# Designing a minibinder against a Pseudomonas peptidase C13 family protein

The target is a peptidase C13 family protein from Pseudomonas, possibly a single domain of it.

Target sequence: MRQRDKVLVVSACYSGGFIPPLKDERTLILTAARADRVSFGCSDDADFTYFGRALLANALNRTDDLSKAFELAKEEVRQREKEEGFEASEPQAWLPERVLAHWRTLRGQ

Starting binder: MKIRIKKDKDDPNKIILEIEDGDYIQVTKTKSDGKAKLFVYDDGDVTMYIINTQNPKDVLEYLPYIL

Here is the predicted structure of the unmutated complex.
């Protein structure tokens, strides 16, 4: 069947809990927080969590490597959490090499 | 990859992911009350799904569209 490689960004509180049931070798997953942690910016009036904004507006604009983009976004979130006195959300990632390589090829090597 | 997160000036519940150097604008799917959104970016052979919500229960409602 037409199963394609997927990149799944779950920008929500407790979103790390979605990795185990959804992960496979064709599904790359980035989550805004650990399964037992909240993600800040989760409100009706916010565009995205801190992680979602850090990834989509900043990290992905700086690199086409999803692994590096995730690390940049995670560091930006951690810095913002420290500045605001919030407990660390600890974004999580499942990074199958198949999808990392596929994305790298599509985004211009 | 250039991504811009925008709100519609006339509809604050409509969030647009615009790709500046991109081939097409992200498709959005929003729950009726604006609390949860699913964005889909199709770059040929790889599809990116972005779920933005406050409530992790909303993620469960989007799974059929992803799986």
């Amino acid at each position: 069947m037409r199963q394609r490689d997927k990149v799944l960004v779950v920008s929500a509180c407790y979103s790390g809990g979605f990795i185990p049931p959804l992960k496979d070798e064709r599904t790359l997953i980035l989550t805004a927080a650990r399964a037992d942690r909240v993600s800040f910016g989760c409100s009706d009036d916010a565009d995205f969590t801190y992680f979602g904004r850090a990834l989509l507006a900043n990290a992905l604009n700086r690199t086409d490597d999803l692994s590096k983009a995730f690390e940049l976004a995670k560091e930006e979130v951690r810095q913002r959490e420290k500045e605001e006195g919030f407990e660390a959300s600890e974004p999580q990632a499942w990074l199958p090499e198949r999808v990392l390589a596929h994305w790298r090829t599509l985004r211009g090597q | 990859m250039k991504i811009r997160i925008k709100k519609d000036k006339d509809d604050p519940n409509k969030i647009i992911l615009e790709i500046e150097d991109g081939d097409y604008i992200q498709v959005t799917k929003t729950k009726s009350d604006g609390k949860a959104k699913l964005f889909v970016y199709d770059d040929g052979d790889v599809t990116m799904y972005i779920i933005n919500t406050q409530n992790p229960k909303d993620v469960l409602e989007y799974l059929p569209y992803i799986l």

Every structure and every verdict on binding here comes from computation, not experiment.

## Trial 1: K35M

Binder K35 sits in a loop and has no steady contact with the target. What happens if it becomes methionine?

The design scores level with the start, which remains the running best. M35 makes no lasting contact either, so the charge here appears to matter little.

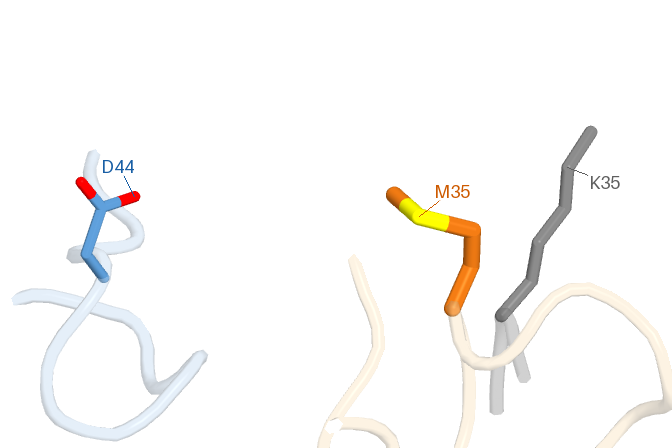
K35M near target D44, with the old side chain in gray, the new one in orange and target residues in blue. These views use one predicted model apiece and draw its polar contacts as dashes; a bond that most other predictions lack is treated as absent in the text.

## Trial 2: Y49R/I50V/V59I/I66Q

On the binder's fifth strand, Y49 rests against target K6 and L8, and I50 against target V9, F48 and L56. Helix residue V59 meets target V10 and F18, and loop residue I66 meets target L8. How does changing all four play out?

The variant underperforms in silico and is dropped. R49 keeps its backbone hydrogen bonds to target V7 and V9 but loses the side-chain packing, V50 falls short of target F48, and Q66 lets go of target L8. I59 adds target A12. The lost nonpolar contact probably outweighs the gains, though no single substitution can be blamed.

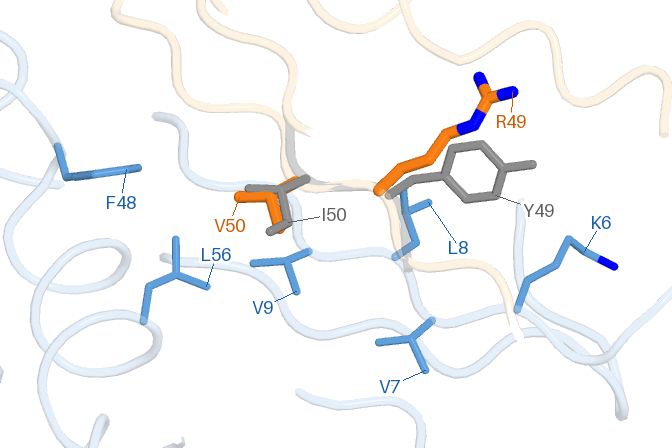
Y49R and I50V with target K6, V7, L8, V9, F48 and L56.

## Trial 3: Y24N

Binder Y24 lies in a loop with no regular target partner. Does it matter if the ring gives way to a small amide?

The ranking is essentially unchanged, and the start stays. N24 is also out of contact, which suggests the interface does not depend on this ring.

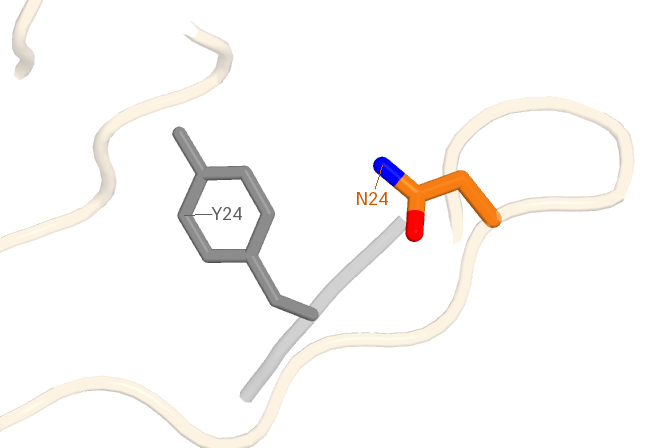
Y24N, with the old binder laid onto the new pose and no target residue close enough to draw.

## Trial 4: I51A

Binder I51, on the fifth strand, forms backbone hydrogen bonds with target V9 and S11. What does trimming it to alanine do?

It scores about the same and is not kept. A51 makes the same bonds, likely because pairing two strands uses main-chain atoms that alanine also supplies.

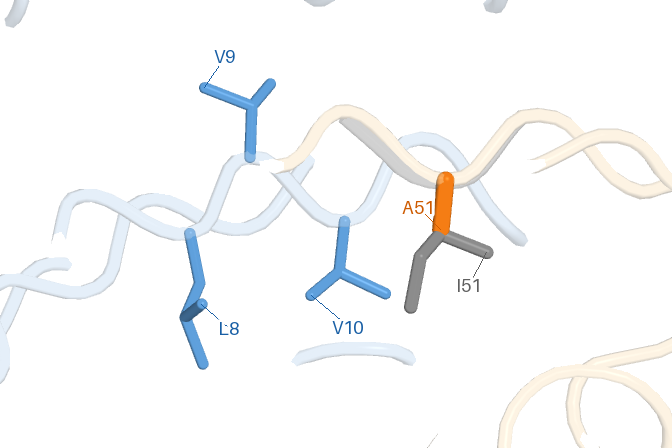
I51A beside target L8, V9 and V10.

## Trial 5: I25V/K37M/T47P/L67Q

Binder I25, in a loop, and K37, on the fourth strand, have no steady target contact. T47, just before the fifth strand, bonds through its backbone to target D5 and V7, while terminal L67 grazes target K6 and L22. Where does this combination rank?

It ranks higher and becomes the running best. P47 keeps the bond to target V7 and lies against target R4 and K6, although it loses the bond to D5, consistent with proline having no backbone NH. Q67 makes a backbone hydrogen bond to target K6, while V25 and M37 remain out of contact. Proline may stiffen the approach to the paired strand, but the credit belongs to the set.

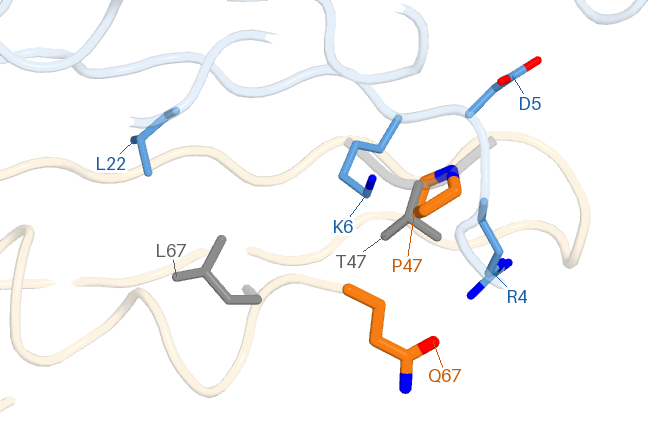
T47P and L67Q with target R4, D5, K6 and L22.

## Trial 6: D43Y

In the running best, binder loop residue D43 only brushes target L106. What would a tyrosine do there?

The two designs score alike, so D43 stays. Y43 merely skims target L106 and R107, apparently too peripheral for its ring to find a pocket.

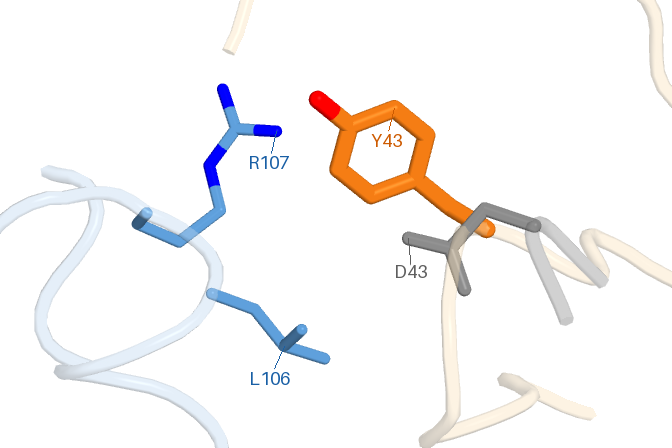
D43Y near target L106 and R107.

## Trial 7: T53V

Binder T53, at the end of the fifth strand, pairs by its backbone with target S11. Valine has nearly the same shape, with a methyl replacing the hydroxyl. Does the difference register?

T53V is predicted to bind better and joins the running best. The backbone bond persists. Nearby, binder N52 settles against target S11, and binder L17 regains target F48, while contacts with target R53 and F18 are lost elsewhere. Valine's preference for strands may help, but the contacts do not clearly explain the gain.

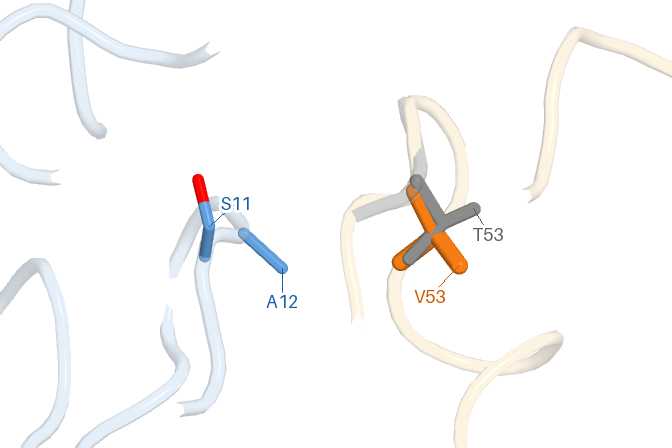
T53V beside target S11 and A12.

## Trial 8: K6Y/Y49K/V53T/Q54E

Binder K6, on the first strand, has no steady partner. Y49 leans on target K6 and pairs with target V7 and V9, V53 pairs with target S11, and Q54 grazes target D44. How do these four substitutions fare?

The design scores far below the running best and is discarded. No reliable binding mode emerges, so new contacts cannot be read. Repulsion is one possibility, since K49 would sit near target K6 and E54 near target D44. The design also reverses T53V.

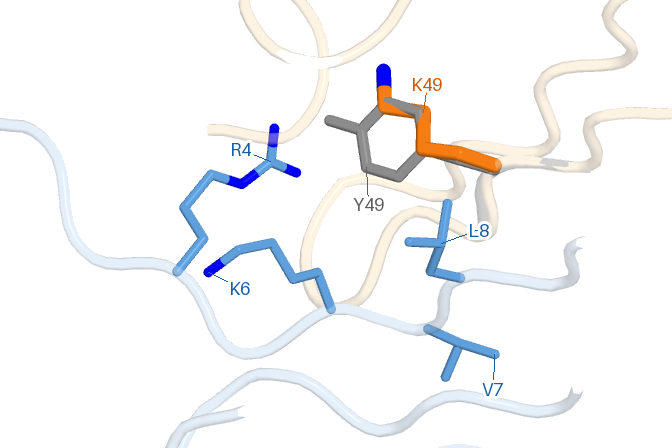
Y49K with target R4, K6, V7 and L8.

## Trial 9: D43P

Binder D43 now has no steady target contact. What if proline constrains this loop?

The ranking hardly moves, and the substitution is not kept. P43 is likewise out of contact. With tyrosine also tolerated, this position seems permissive.

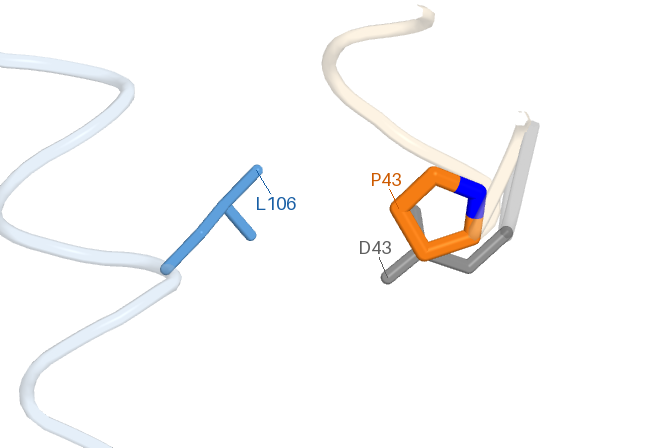
D43P near target L106.

## Trial 10: K7I

Binder K7, on the first strand, forms a salt bridge with target D47. What follows from putting isoleucine there?

The variant is predicted to bind worse, so K7 stays. I7 makes no steady contact. The lost bridge is the likely cause, since a short nonpolar side chain offers nothing to this acidic target loop.

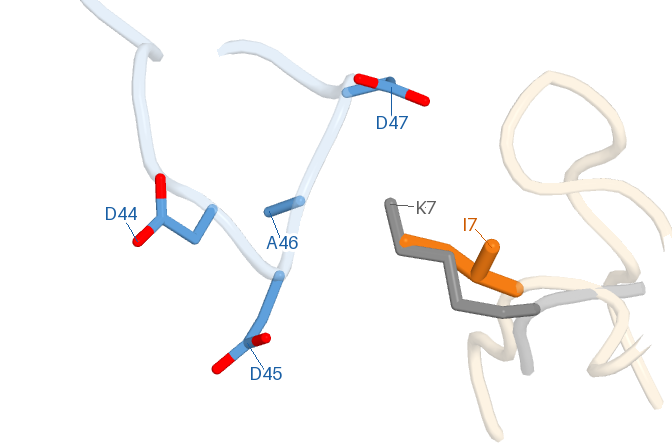
K7I facing target D44, D45, A46 and D47.

## Trial 11: R4K

Binder R4 shares that first strand but has no lasting target partner. Does swapping one positive residue for another count?

The score is about even, and the running best stands. K4 also makes no contact, so the swap probably leaves the interface as it was.

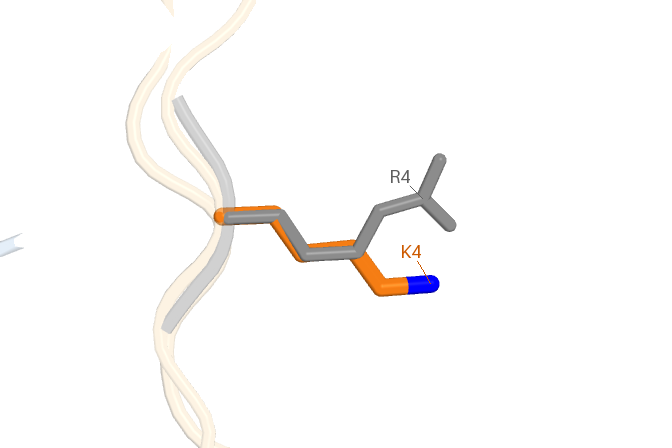
R4K in the binder, with no target residue close enough to draw.

## Trial 12: F39Q/Y49L/V53L/L63I

Binder F39, on the fourth strand, contacts target F48, and helix residue L63 contacts target L22. Y49 and V53 belong to the paired strand, with Y49 also against target K6. What comes of replacing them together?

The result is far inferior by the score and is set aside. The binder cannot be placed with confidence. Removing an aromatic partner of target F48 could hurt, as could putting leucines, which favor strands less, into the pairing. This trial cannot separate those explanations.

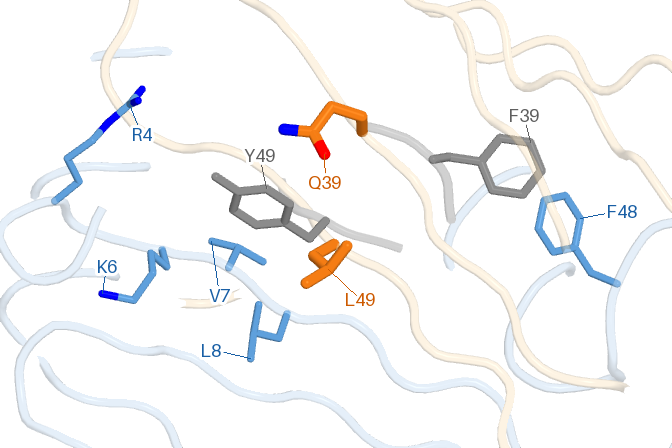
Y49L and F39Q with target R4, K6, V7, L8 and F48.

## Trial 13: I15L/N52L/P56M/Q67M

Binder I15, on the second strand, touches target D47 and F48. N52, in the paired strand, hydrogen-bonds to target S11 and touches target F48. Helix residue P56 skims target C13, Y14 and F18, and Q67 now skims target Q3, R4 and K6. How does a more hydrophobic set perform?

It ranks far lower and is not carried forward. The binder shifts on the target. L52 gives up the S11 bond and meets target V9 and L56, L15 keeps only target F48, M56 contacts target Y14 and F18, and M67 reaches target L22. Binder M1 also loses its backbone bond to target L60. The new nonpolar contacts may come at the cost of polar ones that set the alignment.

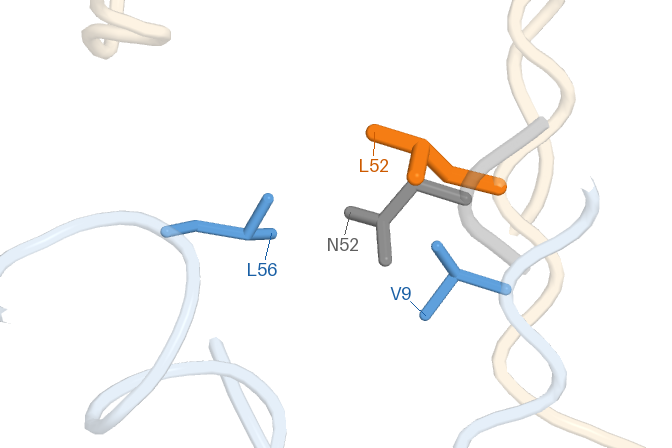
N52L with target V9 and L56, the old binder laid onto the new pose.

## Trial 14: V59Y

From the binder's helix, V59 rests against target F18. What does a much larger side chain do here?

It underperforms in silico, so V59 remains. Y59 keeps target F18 and adds L22, while binder L17 loses target F48. That loss also occurs with the neutral D43P, so it explains little. The ring may simply be too bulky for the helix to sit comfortably.

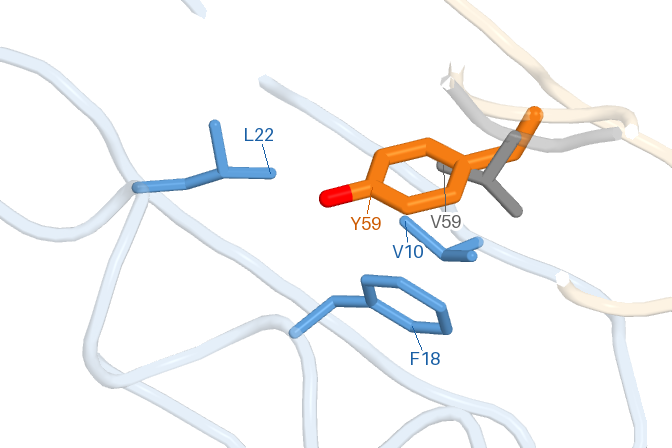
V59Y with target V10, F18 and L22.

## Trial 15: K57A

Binder K57 is in the same helix, without a steady target contact. What is the effect of alanine?

The design ranks about equally and is not adopted. A57 stays clear of the target too, and alanine suits helices, so little is probably disturbed.

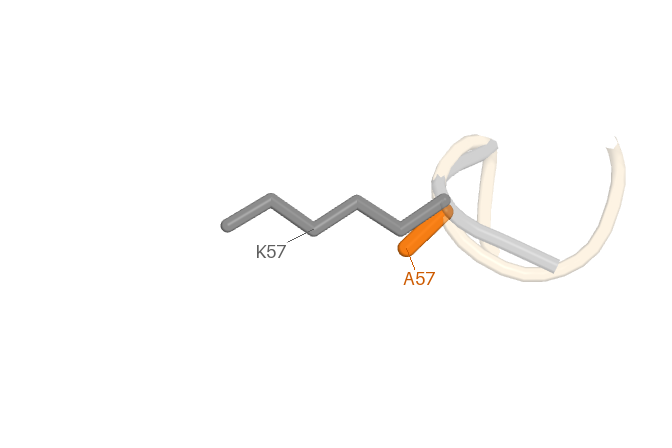
K57A, with no target residue close enough to draw.

## Trial 16: L17M/K35A/I51H/V53L

Binder L17, on the second strand, touches target F48, while K35 has no steady partner. I51 now rests against target L8, and both I51 and V53 pair with the target's strand. How does this group score?

It scores far below the running best and is dropped, with no dependable placement of the binder. Alanine was tolerated at 51, so histidine's bulk or polarity is a likelier problem than the loss of isoleucine. V53L also appeared in trial 12, but neither trial isolates it.

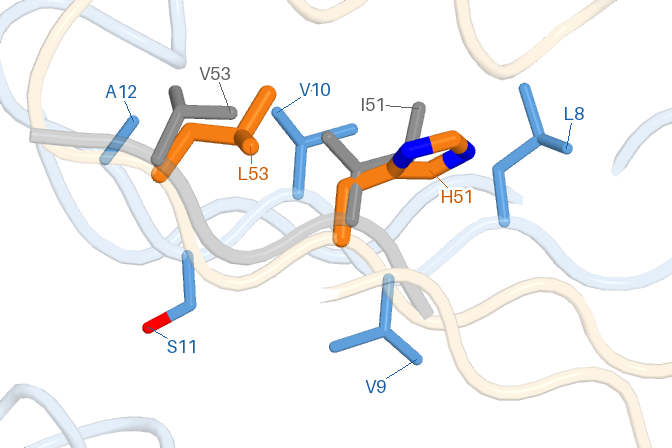
I51H and V53L along target L8, V9, V10, S11 and A12.

## Trial 17: I5Y/D43A/M48F/Q67R

Binder I5, on the first strand, contacts target F48, and M48, on the fifth, contacts target V7 and W103. D43 has no steady partner, and Q67 lightly touches the target's N-terminal stretch. What do these substitutions bring?

The design is inferior by the score and is not kept. Y5 adds target D47 and a hydrogen bond to target R53, and F48 in the binder adds target L60 and L66. A43 stays out of contact, and R67 only grazes the target. These contacts do not explain the decline, though the larger rings might crowd the interface.

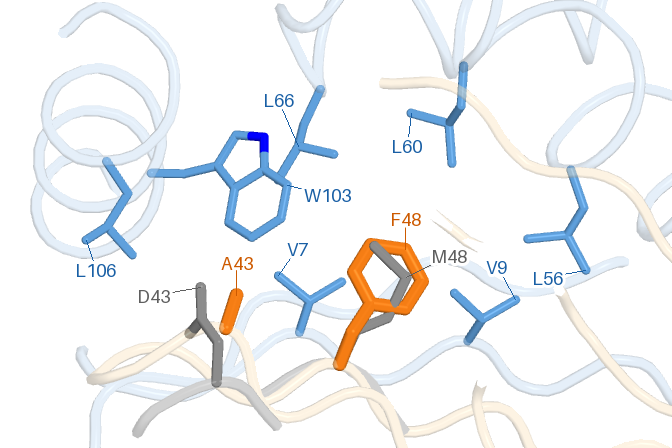
M48F and D43A with target V7, V9, L56, L60, L66, W103 and L106.

## Trial 18: K35M/V46W/Q54Y/I66Q

Binder loop residue V46 nestles among target D5, K6, H102, W103 and L106. I66 touches target K6 and L8, Q54 grazes target D44, and K35 has no steady partner. What is predicted for this combination?

It is predicted to bind far worse and is discarded. No trustworthy arrangement of the complex appears. K35M was neutral alone, which points toward the others. Tryptophan may overfill the space around V46, and I66Q was also part of the lower-ranking trial 2.

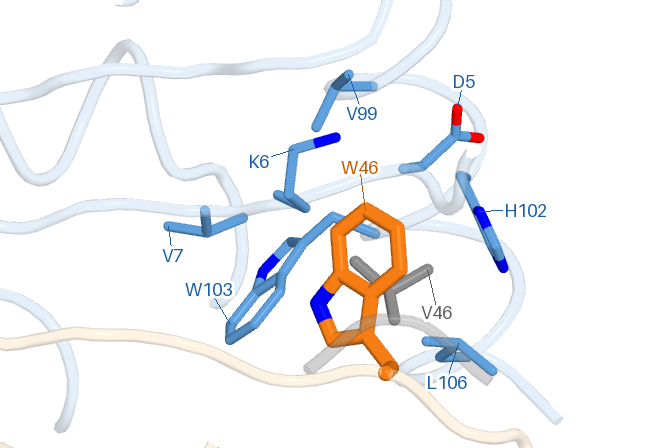
V46W among target D5, K6, V7, V99, H102, W103 and L106.

## Trial 19: K7A/D42E/P47G/I50A

Binder K7 and D42 form salt bridges with target D47 and R4, respectively. P47 lies against target R4 and K6, and I50 against target V9 and L56. Where does this set land?

It ranks far lower, leaving the running best in place. E42 preserves its bridge, but A7 loses contact and A50 scarcely reaches its partners. G47 recovers the backbone bond to target D5 while giving up proline's packing. Elsewhere, binder I15 loses target D47 and F48. Several losses probably add up, and the missing K7 bridge fits the K7I result.

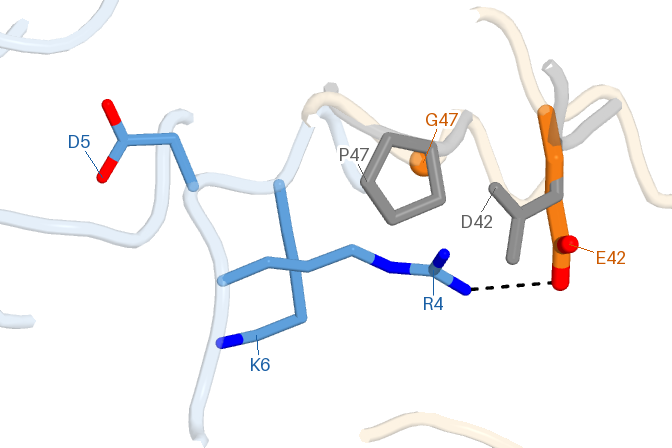
P47G and D42E with target R4, D5 and K6.

## What the predictions favor

The overall best is the design from trial 7, carrying I25V/K37M/T47P/T53V/L67Q. It ranks far higher than the start, and its interface is confidently predicted.

Final binder: MKIRIKKDKDDPNKIILEIEDGDYVQVTKTKSDGKAMLFVYDDGDVPMYIINVQNPKDVLEYLPYIQ

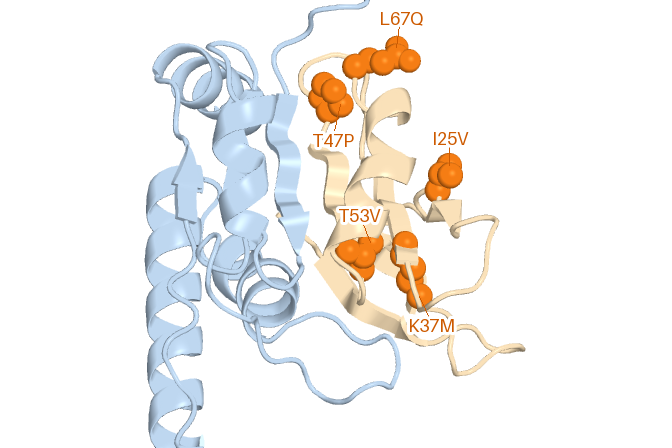
The final complex, with the target in pale blue, the binder in pale orange and side chains that differ from the start as orange spheres.

The predictions favor a binder that extends the target's sheet, with binder positions 47 to 53 bonding through the backbone to target V7, V9 and S11. Valine is preferred to threonine at 53, and proline at 47 belongs to an improving set. Position 51 tolerates alanine. Every design replacing Y49, I50 or N52 ranks lower, although always alongside other substitutions.

Nonpolar side chains flank this pairing. Binder I5, I15, L17 and F39 surround target F48, while I3 and I50 meet target L56. Binder M1, V46 and M48 cover target W103, and V59, L63 and I66 meet target F18, L22 and L8, respectively.

At the edges, the models favor complementary charges. Lysine at binder 7, facing target D47, has the most direct support, and binder D42 and E20 pair with target R4 and R107. Binder positions 4, 24, 35, 43 and 57 tolerate the single substitutions tried.

The predictions argue against removing the K7 charge, putting tyrosine at 59 or, less certainly, rewriting several strand positions together or adding bulk at 46. Against this target, extra contacts alone do not ensure better predicted binding.